A loop tyrosine sits near the middle of this site on a bacterial 4Fe-4S ferredoxin, between a proline-bearing loop and the face of a helix.

Target sequence: MAEKLWEGIPRSEIPWYPTINLDLCNGCQSCIDTCPGDVYDWDEALGHPIVARPENCVVYCMGCAKGCPEEAITFPNKDEIVALVKQLRVKYAVS

Starting 65-residue minibinder: SPEMRRRMYAENLRESKKYVDKNPKIKDLVDRAERAADNGDADEAMDLIVMARNLVDLAKDMGEL

The predicted pose of the binder on its target:
């Protein structure tokens, strides 16, 4: 199995992907339409998106959250991700 | 909408091109995005330019730009 890399770092070590509050979601599919990474599937039975491929999420991208009319989508804290990326660059000897 | 996607592409391209001389990874992504757009691969071009813009934003927050 090939490990997906982001900037020389294993993508699996970067917990950057959306979380959807299904109580707020109105089912409009804007997140699926805008996503550049094919992160989402659609649940036809329940009428909401599924975060099917979280590691396809483009690191630092928040386009789906910015476009969500119900503000149902959240991402991890950017300061924490910045700190983590700095640590991982050292671990994997990348610049 | 197609119009919204064209605007998003244009904005992300504009903002990323400011930094192509500052970071070779940003330059590579922008160059690839423009080639994909020239080839008519609009979805690939959008994917690449979003990656470039997010790398710009991350580098700014890391204090590298």
């Amino acid at each position: 199995m090939a490990e997906k890399l982001w900037e020389g770092i294993p993508r699996s070590e970067i917990p950057w992907y959306p979380t959807i509050n299904l109580d707020l979601c109105n089912g409009c599919q804007s997140c699926i339409d805008t996503c550049p990474g094919d992160v989402y599937d659609w649940d036809e039975a329940l009428g909401h998106p599924i975060v099917a491929r979280p590691e396809n999420c483009v690191v630092y991208c928040m386009g789906c959250a910015k476009g969500c009319p119900e503000e149902a989508i959240t991402f991890p804290n950017k300061d924490e991700i910045v700190a983590l990326v700095k640590q991982l660059r050292v671990k994997y000897a990348v610049s | 909408s197609p119009e919204m996607r064209r605007r998003m592409y244009a904005e992300n391209l504009r903002e990323s091109k400011k930094y192509v001389d500052k970071n070779p990874k940003i330059k590579d992504l922008v160059d690839r995005a423009e080639r994909a757009a020239d080839n008519g691969d609009a979805d690939e071009a959008m994917d690449l330019i979003v990656m470039a813009r997010n790398l710009v934003d991350l580098a700014k927050d890391m204090g590298e730009l």

The structures and binding effects here were all computed rather than measured, and could be mistaken. That tyrosine, target Tyr60, lay against the binder's third helix. Substituted residues below always belong to the binder, and their contact partners to the target.

The first candidate changed Leu55 to Met and Met62 to Tyr in helix 3. Leu55 had touched target Glu7, while Met62 lay against Val82, Val85, Lys86 and Arg89. With both installed, the binder was predicted to be far inferior to the start, and could not be placed reliably. A rigid ring may not have fitted where flexible methionine did, but neither substitution was tested alone.

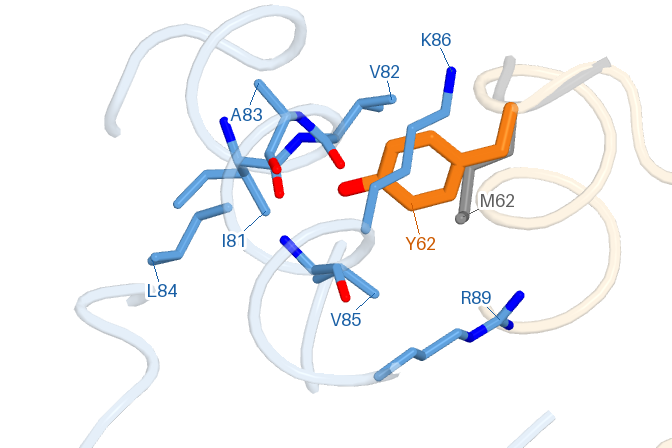
Met62 to Tyr, overlaid on the earlier pose near target Val82, Val85, Lys86 and Arg89, with the old side chain gray, the new one orange and target residues blue. Dashes in these pictures mark polar contacts in a single prediction; only those that persist from model to model count as bonds in the text.

Next came Lys25 to His in helix 2, where lysine had rested against target Glu7. Predicted affinity stood above that of the start, making this the current lead. Histidine also rested on Glu7, and binder Arg5 lost its hydrogen bond to the target Asp33 backbone, so the contacts did not explain the gain.

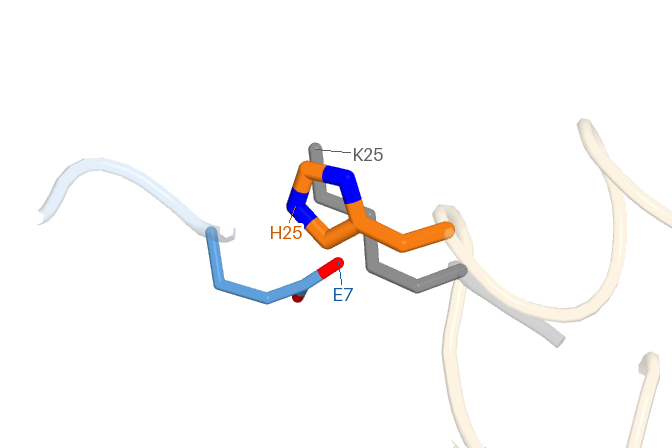
Lys25 to His beside target Glu7.

The third candidate paired Asn54 to Phe with Leu55 to Asp. Asn54 had contacted target Val58, Tyr60 and Cys61, and Leu55 had met Glu7. The modeled complex was greatly destabilized. Phe54 retained Tyr60 and Cys61, while Asp55 put a negative charge near Glu7. Repulsion, crowding or both could have been responsible.

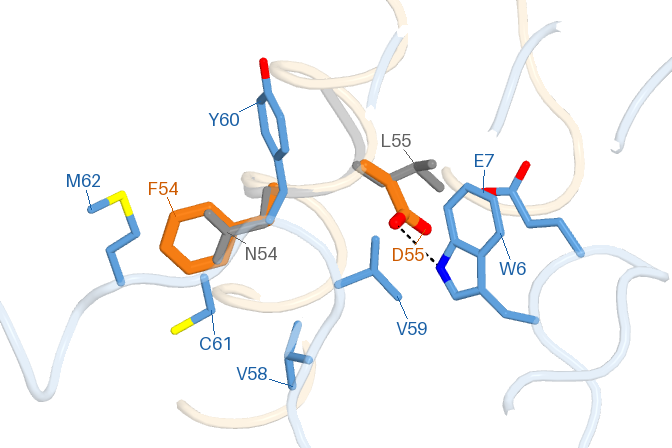
Asn54 to Phe and Leu55 to Asp near target Glu7, Val58, Tyr60 and Cys61.

Glu64 to Phe replaced a residue in the binder's tail that formed a salt bridge with target Arg89. Against the current lead, predicted binding was much weaker. The ring still touched Arg89, but apparently could not make up for the lost charge pair.

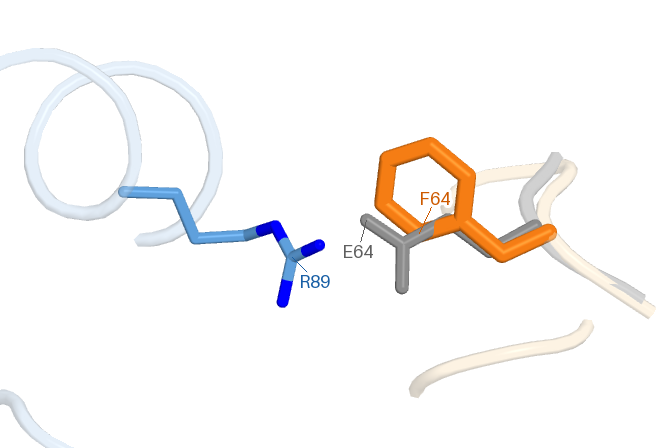
Glu64 to Phe beside target Arg89.

Another candidate combined Met51 to Ala, at a helix 3 contact with target Val58, and Glu64 to Asn, at the Arg89 bridge. This binder was expected to be far inferior. No dependable bound arrangement emerged, perhaps because a hydrophobic contact and a charge pair were removed together.

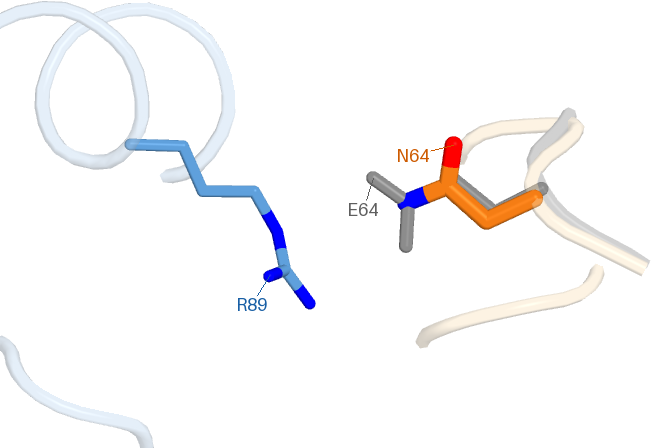
Glu64 to Asn near target Arg89, overlaid on the earlier pose.

Asn54 to Phe returned alongside Asp61 to Ser. Both original residues had touched target Tyr60, with Asp61 also hydrogen bonding to it. Computed affinity fell far below that of the current lead. The binder sat differently, with Phe54 against target Trp6, Tyr60, Val82 and Val85, and Ser61 just grazing Val82. Added bulk and a lost hydrogen bond may both have encouraged the shift.

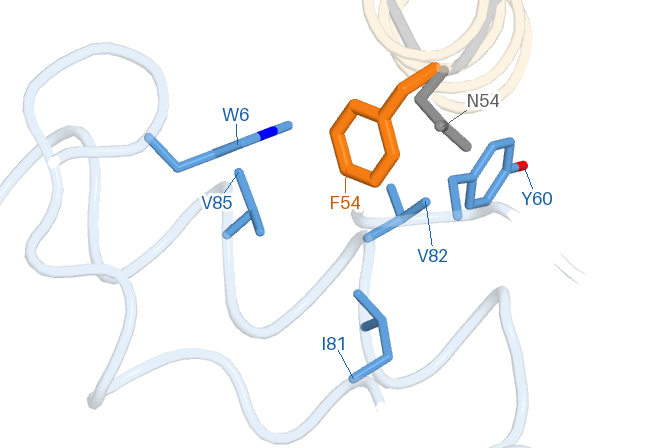
Asn54 to Phe near target Trp6, Tyr60, Val82 and Val85, with the old binder overlaid on the new pose.

The seventh candidate reverted His25 to Lys and changed Asp47 to Phe in helix 3. The old residues had touched target Glu7 and Pro36, respectively. When these were modeled, the complex was greatly stabilized, and both were carried forward. Lys25 formed a salt bridge with Glu7, and Phe47 covered Pro36, Gly37 and Val58. Binder Arg5 regained its hydrogen bond, and binder Val50 picked up target Val58 and Cys61. The nonpolar patch probably preferred a hydrophobic group to a carboxylate, which is costly to strip of water, though that substitution was not isolated.

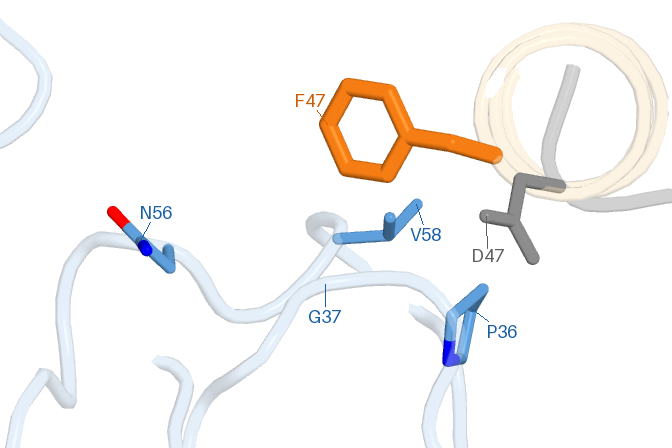
Asp47 to Phe near target Pro36, Gly37 and Val58.

Asn54 to Phe was then paired with Glu64 to Asp. Here Asn54 had touched target Tyr60 and Cys61, and Glu64 had bridged to Arg89. Predicted binding was much weaker than for the current lead. Asp64 kept the bridge and Phe54 added Val58, so lost contacts were no explanation. Every candidate containing Phe54 fared badly, suggesting too much bulk, although each carried a second substitution.

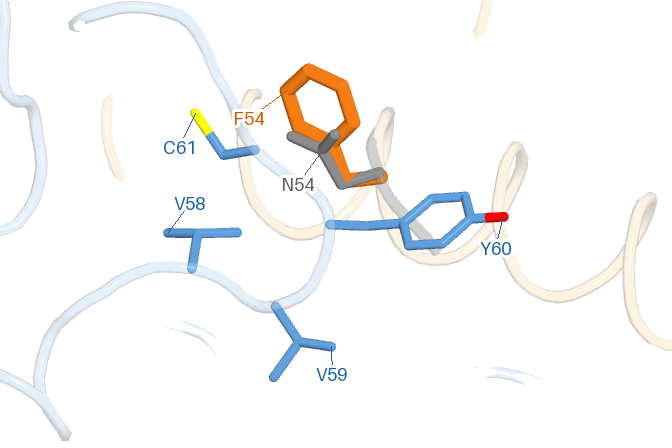
Asn54 to Phe near target Val58, Tyr60 and Cys61.

The ninth candidate changed Phe47 to Leu and Asn54 to Ala. Phe47 had covered target Pro36, Gly37 and Val58, while Asn54 met Tyr60 and Cys61. With these installed, the binder was predicted to be superior and became the current lead. Leu47 kept only Pro36 and Ala54 only Tyr60, while binder Met8 reached target Thr34. Small, helix-favoring alanine may have let the binder settle more comfortably, but the credit could belong to either substitution.

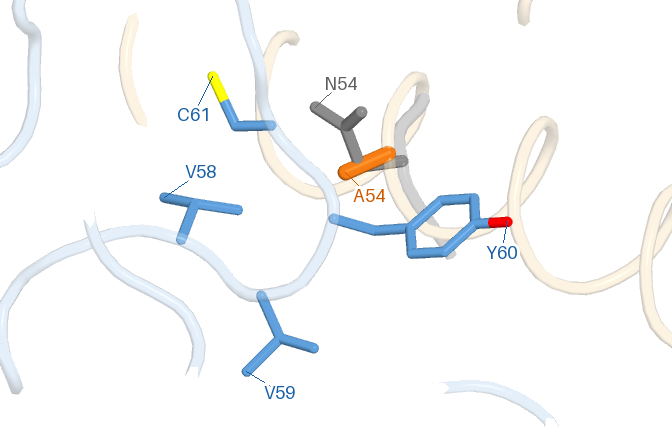
Asn54 to Ala near target Val58, Tyr60 and Cys61.

At the binder's N-terminal end, Ser1 to Ala and Arg5 to Gln altered residues that hydrogen bonded to target Asp33. Predicted affinity stood about level with the current lead, which was retained. Ala1 had no lasting contact, but Gln5 kept the bond to the backbone, a job that apparently needed no charge.

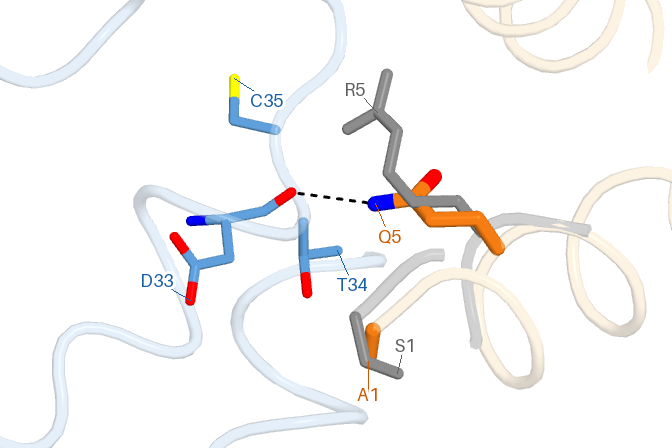
Ser1 to Ala and Arg5 to Gln near target Asp33 and Thr34.

Asp61 to Asn neutralized the helix 3 residue hydrogen bonded to target Tyr60. The modeled complex was destabilized. Both the bond and the packing survived, so the difference may have been that a carboxylate accepts a stronger hydrogen bond than an amide.

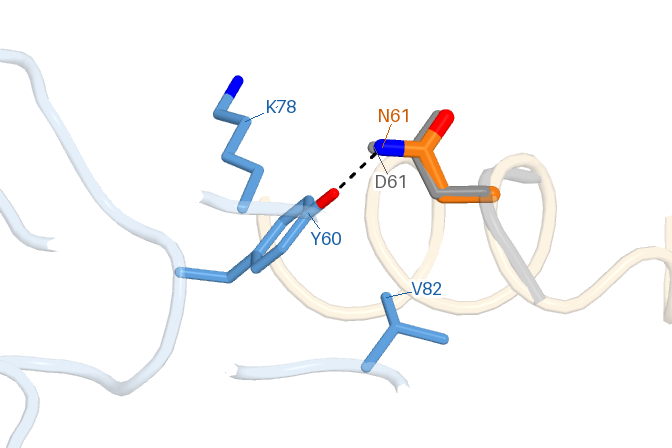
Asp61 to Asn near target Tyr60, Lys78 and Val82.

Lys25 to His reappeared with Met46 to Ile in helix 3. Lys25 had bridged to target Glu7, and Met46 had leaned on Pro36. Predicted binding was roughly equivalent to the current lead, and neither was kept. His25 hydrogen bonded to Glu7, Ile46 only brushed Pro36, and binder Met8 lost target Thr34. Histidine's earlier advantage may have been offset, or specific to the earlier design.

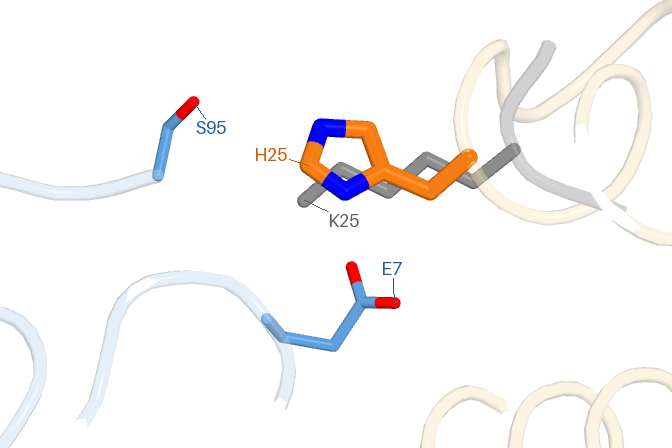
Lys25 to His near target Glu7 and Ser95.

Lys25 to Gln altered the same partner of target Glu7 on its own. The binder was expected to be about equivalent, leaving the current lead in place. Glutamine scarcely reached Glu7, suggesting that this salt bridge contributed little overall.

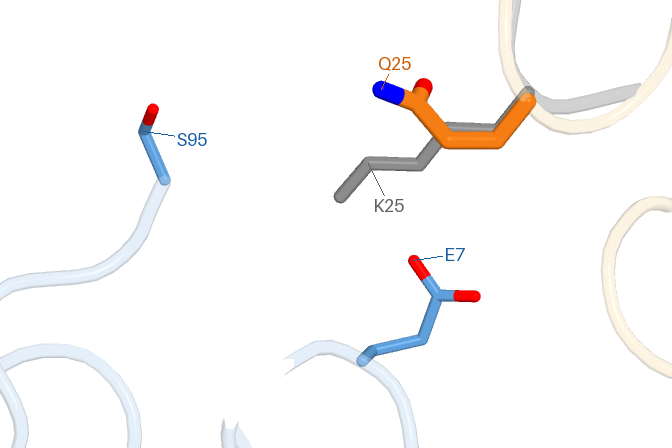
Lys25 to Gln near target Glu7 and Ser95.

Arg35 to Lys changed a helix 2 residue with no persistent target contact. Computed affinity stayed about level, and the substitution was not kept. Lysine likewise stayed clear of the target and preserved the charge, which probably explained the result.

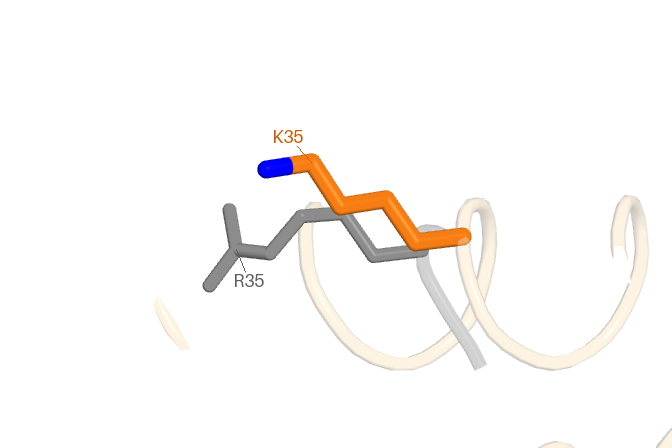
Arg35 to Lys, with no target residue close enough to show.

The next candidate combined Met4 to Leu in helix 1 with Met62 to His. Met4 had grazed target Thr34, while Met62 lay along the target helix from Val82 to Arg89. In the model, the complex was greatly destabilized. Leu4 brushed Asp33 and Thr34, and His62 traded the packing for a hydrogen bond to Asp79. Binder Asp57 gained a salt bridge to target Lys66, but contacts with target Trp6 and Tyr60 were lost, and binder Lys25 approached the like-charged target Arg89. Losing Met62 plausibly unseated the helix, though this pair alone could not establish that.

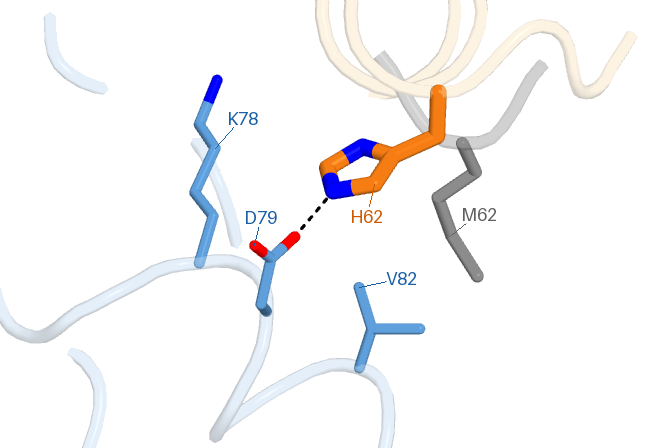
Met62 to His near target Lys78, Asp79 and Val82, with the old binder overlaid on the new pose.

Met4 to Ala shortened the side chain that grazed target Thr34. Predicted binding was about the same, so the current lead stayed. Alanine made no lasting contact, implying that this peripheral touch was dispensable.

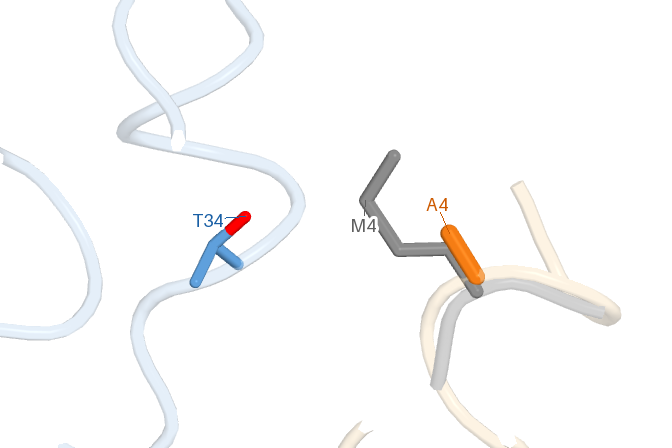
Met4 to Ala near target Thr34.

Met62 to Lys altered the residue lying against target Val82, Val85, Lys86 and Arg89. With it installed, the binder was predicted to be inferior. Lys62 only skimmed Val82, binder Leu58 exchanged target Trp6 for Val82, and binder Asp61 swapped its Tyr60 hydrogen bond for a salt bridge with target Lys78. A positive charge probably suited neither the valines nor their basic neighbors.

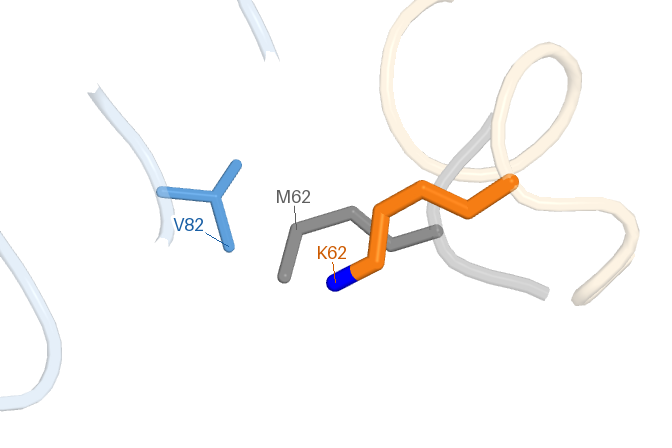
Met62 to Lys near target Val82, with the old binder overlaid on the new pose.

The best design overall was the ninth candidate, predicted to bind far better than the start, with a confidently modeled interface. Its net substitutions were Asp47 to Leu and Asn54 to Ala.

Final sequence: SPEMRRRMYAENLRESKKYVDKNPKIKDLVDRAERAADNGDADEAMLLIVMARALVDLAKDMGEL

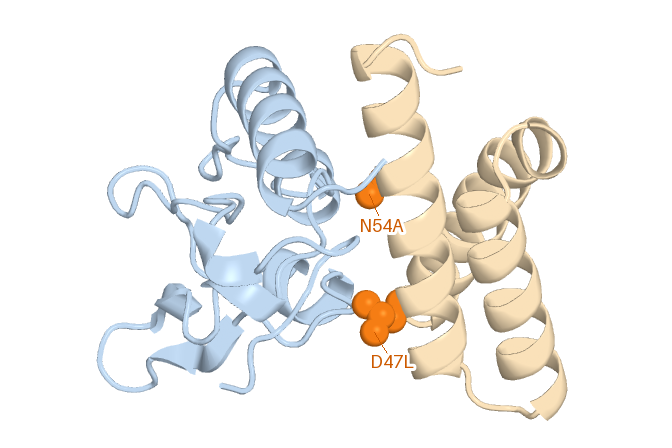
The whole final complex, with the target pale blue, the binder pale orange and side chains that differ from the start as orange spheres.

The predictions favored an interface carried by binder helix 3, with a hydrophobic residue at 47 against target Pro36, a small one at 54 beside Tyr60, aspartate at 61 to hydrogen bond with that tyrosine, and methionine at 62 against Val82 and Val85. Binder Val50, Met51 and Leu58 completed the nonpolar face, and glutamate was favored at 64, opposite target Arg89. Binder positions 1, 4, 5, 25 and 35 tolerated some variation. The things to avoid were losing the negative charge at 61 or 64 and putting lysine at 62. On the less certain evidence of paired substitutions, so were rings at 54 or 62 and an acid at 55 facing target Glu7.